# Designing a minibinder for ribosomal protein bS6

The target is small ribosomal subunit protein bS6 from a Halanaerobiaceae bacterium.

Target sequence: MTRLYETAFVLRPDLEEEARDALLERIKGIITDNQGEIVEVDVWGNKKLAYEINKYDTGFYVIMTFKGGTALVKELERNFRILDGVLRSLVINKEG

Starting binder: GEFEEYFEKAKNILKEAFKKARKKYEDEDEEDEDDVTISFANGKKFVMSISDIIKILKENGIDVSFFSKNGKEILRKILIQIFALLPPD

Backbone model:
């Protein structure tokens, strides 16, 4: 069953632009390779963190809206946990 | 307005509730489409259902009886604002 999801993730602020863009494309690829559709990508940029995450006090925020099934969401969440450049992520079902 | 005041109260309550609860949850086979998942760089994750979040709000004095459809949207906005503010562990 396909539903609308929103994900927010925080990337390392010290990534070079090329590496950051490649990581973002990799995350997008997880969605598209698993029968998903990217609806919107909203780049918030660097923001101050209230607590340090792995000694970083800022992070690069990206918000994405996508459609997909639960299998895609599980694969995305798994990748967020192992991708070195991702400091924190959130996945929420937007559809009621 | 009244919505902004309500939003700020709920945000503060959820921040405190998430700090208390995050250490108790496991990542074992969470398949519910209504779950909220926050993943951390250390490989850990925090999973909580929307209904559990509503219960936490109620326990902290926020009446969730009027949180029907608007409540999910409010919670989503709050979660986006706070997910990176939680301590790493």
């Amino acid at each position: 069953m396909t539903r609308l999801y929103e994900t927010a993730f925080v990337l390392r602020p010290d990534l070079e632009e090329e590496a950051r863009d490649a990581l973002l494309e990799r995350i997008k690829g997880i969605i598209t390779d698993n029968q998903g559709e990217i609806v919107e990508v909203d780049v918030w940029g660097n923001k101050k963190l209230a607590y340090e995450i792995n000694k970083y006090d800022t992070g690069f925020y990206v918000i994405m809206t996508f459609k997909g099934g639960t299998a895609l969401v599980k694969e995305l969440e798994r990748n967020f946990r192992i991708l070195d450049g991702v400091l924190r992520s959130l996945v929420i079902n937007k559809e009621g | 307005g009244e919505f902004e005041e309500y939003f700020e109260k709920a945000k503060n309550i959820l921040k405190e509730a998430f700090k208390k609860a995050r250490k108790k949850y496991e990542d074992e086979d969470e398949e519910d489409e209504d779950d909220v998942t926050i993943s951390f760089a250390n490989g850990k994750k925090f999973v909580m259902s929307i209904s559990d979040i509503i219960k936490i709000l109620k326990e902290n004095g926020i009446d969730v009886s009027f949180f029907s459809k608007n409540g999910k949207e409010i919670l989503r906005k709050i979660l986006i604002q706070i997910f990176a503010l939680l301590p790493p562990d």

All structures and binding effects here are computed, not measured.

## Variant 1

What is the binding consequence of Leu85Tyr?

Prediction: None. At the end of the binder's third helix, Leu85 rests against target Ala50. The larger tyrosine also reaches target Leu49, while binder Ile38 loses contact with target Arg88. The starting binder remains the current lead.

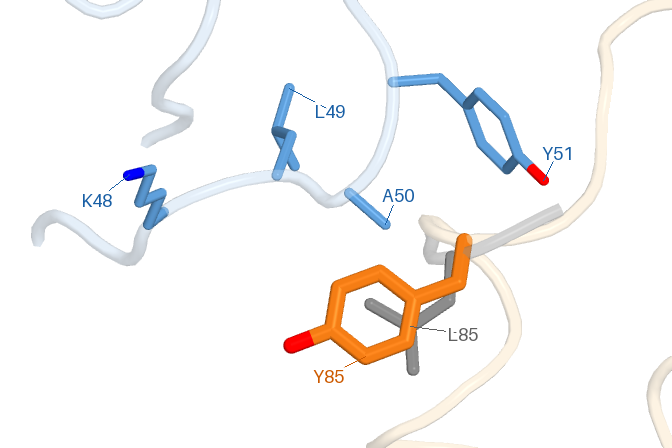
Leu85Tyr beside target Leu49, Ala50 and Tyr51, with the old side chain gray, the new one orange and target residues blue. Here and below, any dashes link polar atoms that lie close in one sampled model; the text goes by what most predictions agree on, which may be fewer bonds.

## Variant 2

What's the binding verdict on Lys72Met/Phe83His/Leu85Ile?

Prediction: Unfavorable, with weaker binding and no reliable placement on the target. Binder Phe83 ordinarily fills a largely nonpolar patch including target Ala8, Val10, Tyr61 and Leu90. Polar histidine may suit it poorly, though the other mutations could contribute.

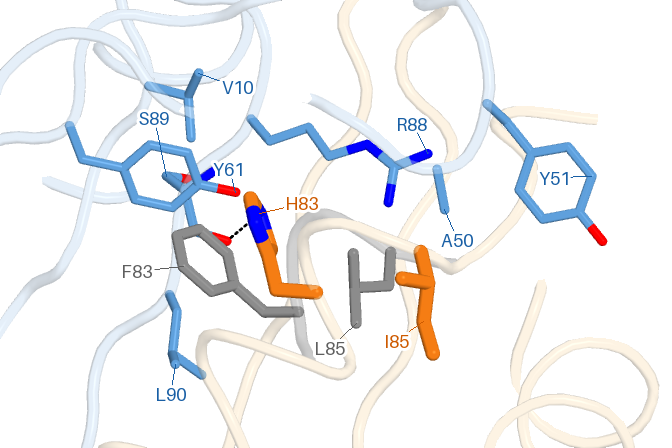
Phe83His/Leu85Ile near target Val10, Ala50, Tyr61 and Leu90.

## Variant 3

Suppose Leu85Glu were present. Would this become a poorer binder?

Prediction: No, a better one. Glutamate touches target Ala50 just as leucine does, so the contacts leave the gain unexplained. A charged side chain may suit a partly exposed helix end. This becomes the current lead.

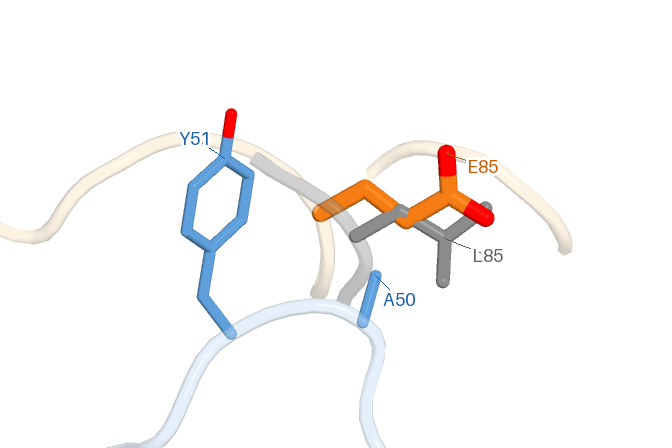
Leu85Glu beside target Ala50 and Tyr51.

## Variant 4

Does Phe83Met confer improved recognition of the target?

Prediction: No, recognition is about the same. Methionine gives up target Phe9 and Tyr61 but keeps most of the patch and the backbone hydrogen bond to target Arg88. A flexible nonpolar chain apparently can replace the ring. The current lead stands.

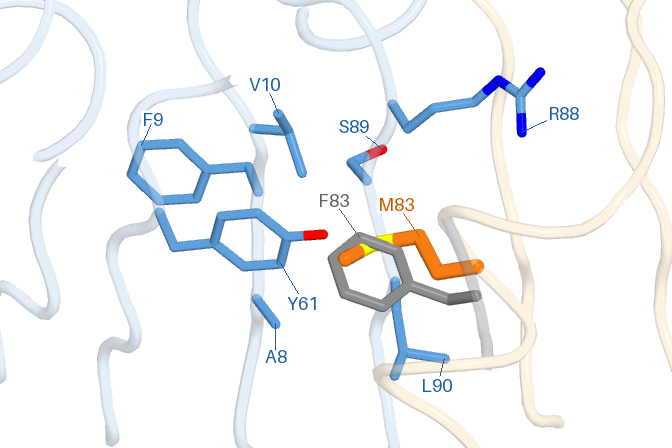
Phe83Met among target Ala8, Val10, Tyr61, Arg88 and Leu90.

## Variant 5

Tell me whether Glu31Asp/Ala41Ile/Phe83Ile affects binding.

Prediction: It seems to; binding weakens. In a binder loop, Asp31 loses glutamate's contact with target Lys74 and sits near the like-charged target Glu77. Binder Ile41 still touches target Leu87, while branched Ile83 stops resting against target Phe9, Arg88 and Ser89. Repulsion or poorer fit could be responsible.

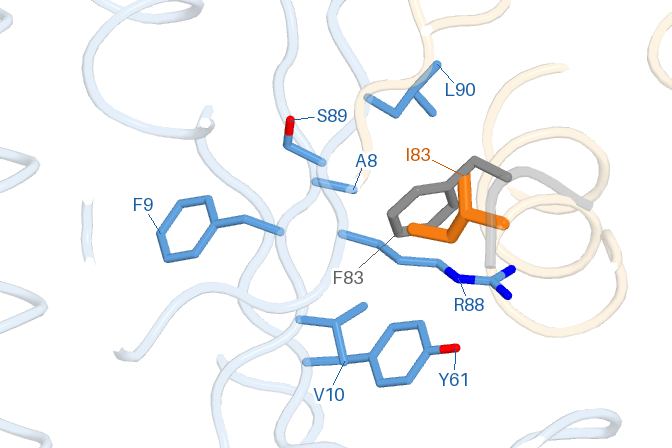
Phe83Ile among target Ala8, Phe9, Val10, Tyr61 and Arg88.

## Variant 6

Would dropping Thr37Asp/Ile38Phe/Lys44His from the panel mean missing a better binder?

Prediction: No; binding declines sharply, and the docking is uncertain. Thr37, in the binder's first strand, normally hydrogen-bonds to target Glu77, which aspartate would probably repel. Phenylalanine might also crowd the space Ile38 occupies by target Leu90. Binder Lys44 only grazes target Arg81.

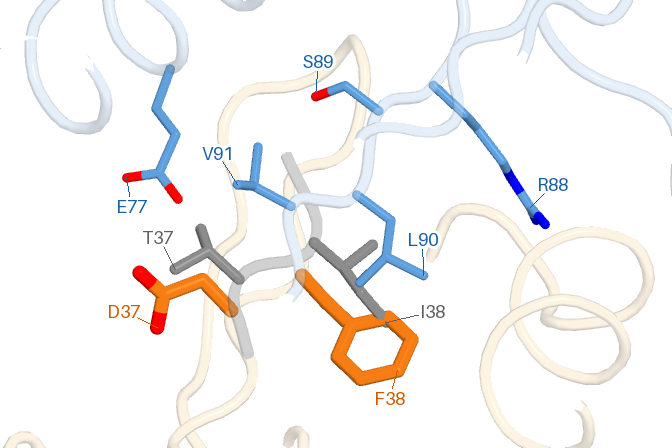
Thr37Asp/Ile38Phe near target Glu77, Arg88, Leu90 and Val91.

## Variant 7

Describe the binding consequence of Thr37Pro.

Prediction: Decline, and a large one. No dependable complex emerges. Binder Thr37 pairs its backbone with target Val91 and its hydroxyl with target Glu77. Proline lacks both the amide hydrogen and the hydroxyl, so it probably disrupts this strand pairing.

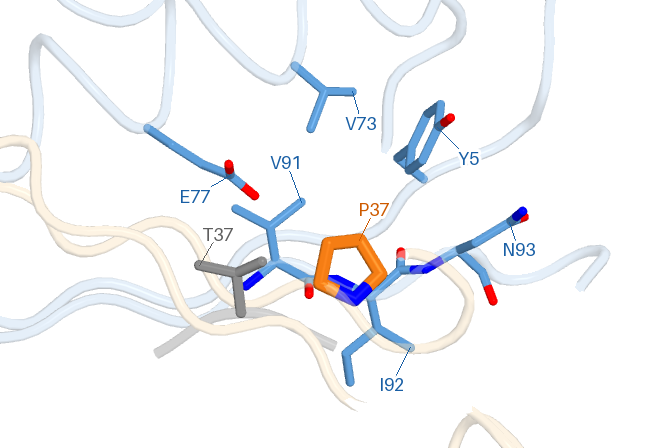
Thr37Pro, laid onto the earlier design's pose, near target Glu77 and Val91.

## Variant 8

What's the verdict on Asp29Glu/Phe83Met/Ala84Val?

Prediction: Favorable, with stronger binding. Where binder Ala84 only skims the surface, valine nestles against target Leu49, Ile53 and Tyr61. Binder Met83 holds target Ala8 and Leu90, and Glu29 newly brushes target Lys74. Since Phe83Met alone changes little, fuller nonpolar contact at position 84 is a plausible but unisolated cause. All three mutations enter the current lead.

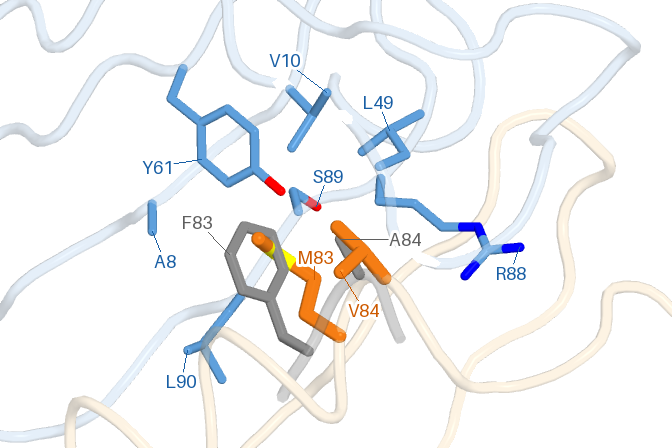
Phe83Met/Ala84Val against target Ala8, Leu49, Tyr61 and Leu90.

## Variant 9

Suppose Thr37Pro/Ser39Gly/Lys45Pro were present. Would this become a poorer binder?

Prediction: Yes, a far poorer one, with no trustworthy binding position. The mutations remove the binder's Ser39 and Lys45 side chains from beside target Arg81 and put proline into both strands. Thr37Pro alone is similarly damaging in Variant 7, so it may suffice here.

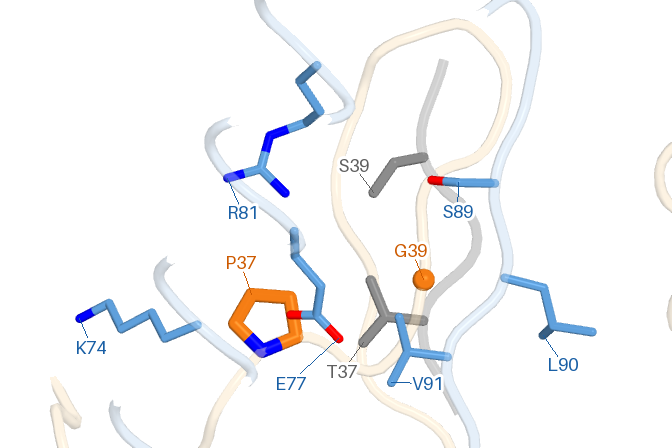
Thr37Pro/Ser39Gly, laid onto the earlier design's pose, near target Glu77, Arg81, Ser89 and Val91.

## Variant 10

Does Glu26Ala/Glu31Trp/Lys72Gly confer improved recognition?

Prediction: No, recognition worsens. Binder Ala26 cannot keep glutamate's salt bridge to target Arg81, and Trp31 abandons target Thr70, Val73 and Lys74. Binder Gly72 loses a light touch on the target's C-terminal tail and may loosen its own helix. Their separate effects are unresolved.

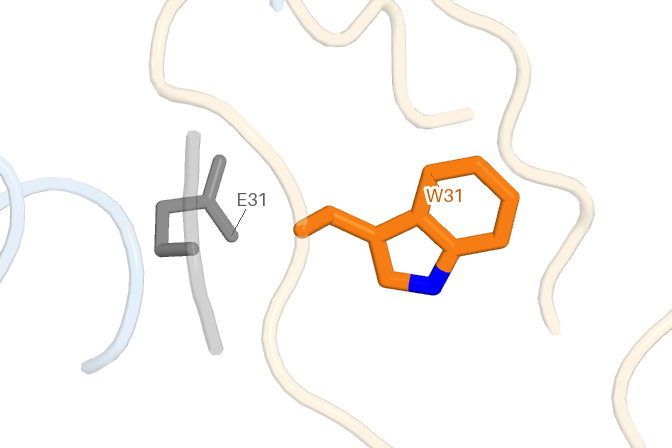
Glu31Trp, with the old binder laid onto the new pose and no target residue close enough to draw.

## Variant 11

Tell me whether Ser39Gly affects binding.

Prediction: It doesn't appear to. Glycine loses serine's hydrogen bond to target Arg81 but preserves backbone pairing with target Ser89, and binder Glu29 gains a backbone hydrogen bond to target Lys74. The backbone seems to matter more than the side chain here. The current lead stays.

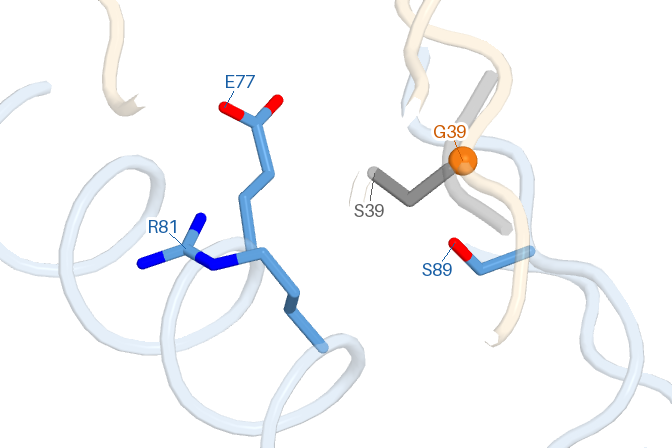
Ser39Gly near target Glu77, Arg81 and Ser89.

## Variant 12

I'm tempted to drop Lys72Ile. Would I miss a better binder?

Prediction: No; binding declines. Lysine, in the binder's third helix, only brushes target Lys94, Glu95 and Gly96, and isoleucine still brushes Lys94. So small a contact change hardly explains the result. Lysine's charge or greater helix preference may matter.

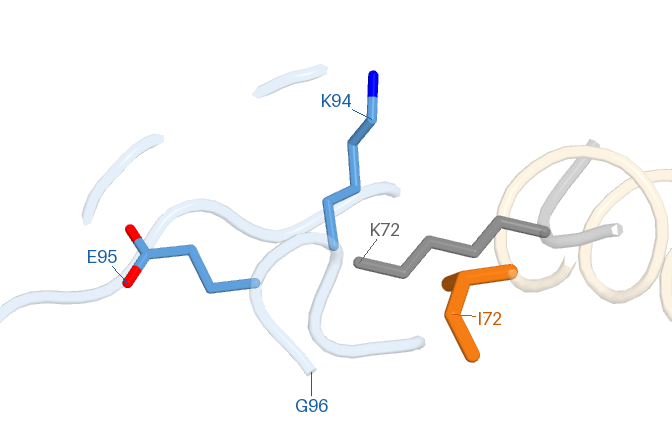
Lys72Ile near target Lys94, Glu95 and Gly96.

## Variant 13

What is the binding consequence of Asp35Ser/Leu79Gln/Leu86Met?

Prediction: Decline. The loss is severe and the bound arrangement doubtful. In the current lead, binder Asp35 and Leu79 lightly touch target Ile92, while the Leu86 backbone hydrogen-bonds to target Arg88. Polar glutamine might disturb nonpolar packing around position 79, but these modest contacts identify no clear cause.

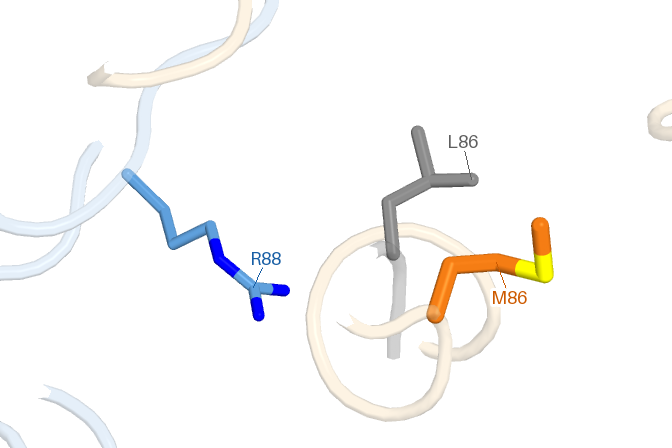
Leu86Met beside target Arg88.

## Variant 14

What's the binding verdict on Glu33Tyr?

Prediction: Unfavorable, with weaker binding. Binder Glu33 forms a salt bridge with target Arg3 and a backbone hydrogen bond to target Asn93. Uncharged tyrosine keeps neither, and nearby binder Glu31 slips off target Thr70 and Val73. The charge pair probably anchors this loop.

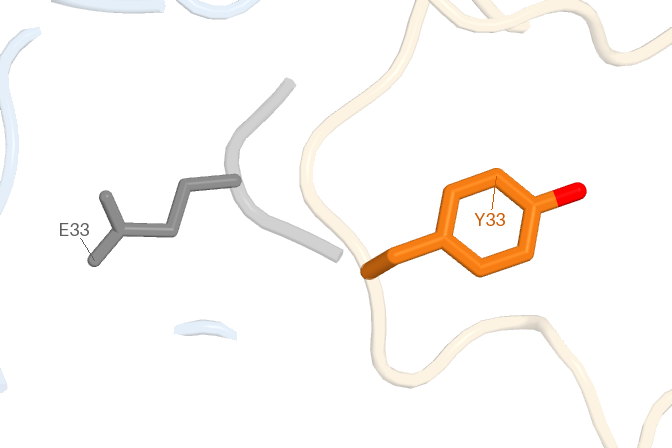
Glu33Tyr, with the old binder laid onto the new pose and no target residue near enough to show.

## Variant 15

Suppose Glu26Asp/Ser39Gly/Ile50Gln were present. Would this become a poorer binder?

Prediction: No, a better one. Gln50, in the binder's second helix, keeps isoleucine's contact with target Ile92 and adds a hydrogen bond to the target Asn93 backbone. Binder Asp26 and Gly39 give up bonds to target Arg81, which binder Tyr25 now meets, while the Asp27 and Glu29 backbones bond to target Lys74.

Ser39Gly alone changes little, so the glutamine or the resettled loop may be responsible. All three mutations join the current lead.

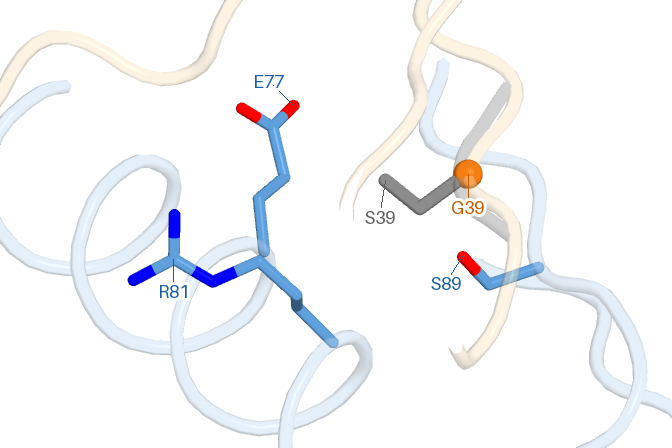
Ser39Gly beside target Glu77, Arg81 and Ser89.

## Variant 16

Does Phe40Glu confer improved recognition?

Prediction: No, recognition worsens greatly. Phe40, in the binder's first strand, lies against target Arg88. Glutamate instead forms a salt bridge with target Arg81, while binder Tyr25, Asp27 and Glu29 lose their contacts. New charge pairs, including binder Glu31 with target Lys74, apparently cannot replace the ring's packing and the loop's hold.

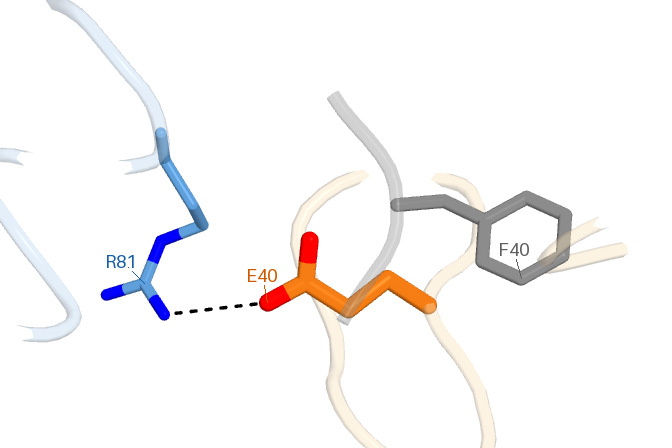
Phe40Glu near target Arg81, with the old binder laid onto the new pose.

## The final design

Variant 15 is the best overall, predicted to bind far better than the starting design through a confidently modelled interface. It carries Glu26Asp/Asp29Glu/Ser39Gly/Ile50Gln/Phe83Met/Ala84Val/Leu85Glu.

Final sequence: GEFEEYFEKAKNILKEAFKKARKKYDDEEEEDEDDVTIGFANGKKFVMSQSDIIKILKENGIDVSFFSKNGKEILRKILIQIMVELPPD

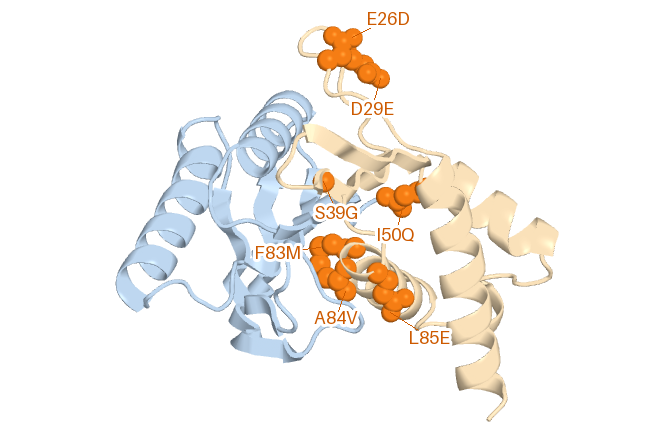
The final complex, with the target pale blue, the binder pale orange and side chains that differ from the start as orange spheres.

## What this target wants

The predictions favor a binder strand paired with target Ser89 and Val91, with threonine at binder position 37 facing target Glu77 and phenylalanine at 40 against target Arg88. Position 39 needs no side chain.

On the binder's third helix, they favor methionine or phenylalanine at 83 over target Ala8 and Leu90, along with lysine at 72 and glutamate at 85. Glutamate at 33 suits target Arg3. Binder Val84, against target Leu49, Ile53 and Tyr61, and Gln50, bonded to target Asn93, look useful, though each is tested only in combination.

They disfavor proline at binder position 37, glutamate at 40, tyrosine at 33 and isoleucine at 72. Less certainly, they argue against acidic residues close to target Glu77 and polar residues at binder positions 79 and 83.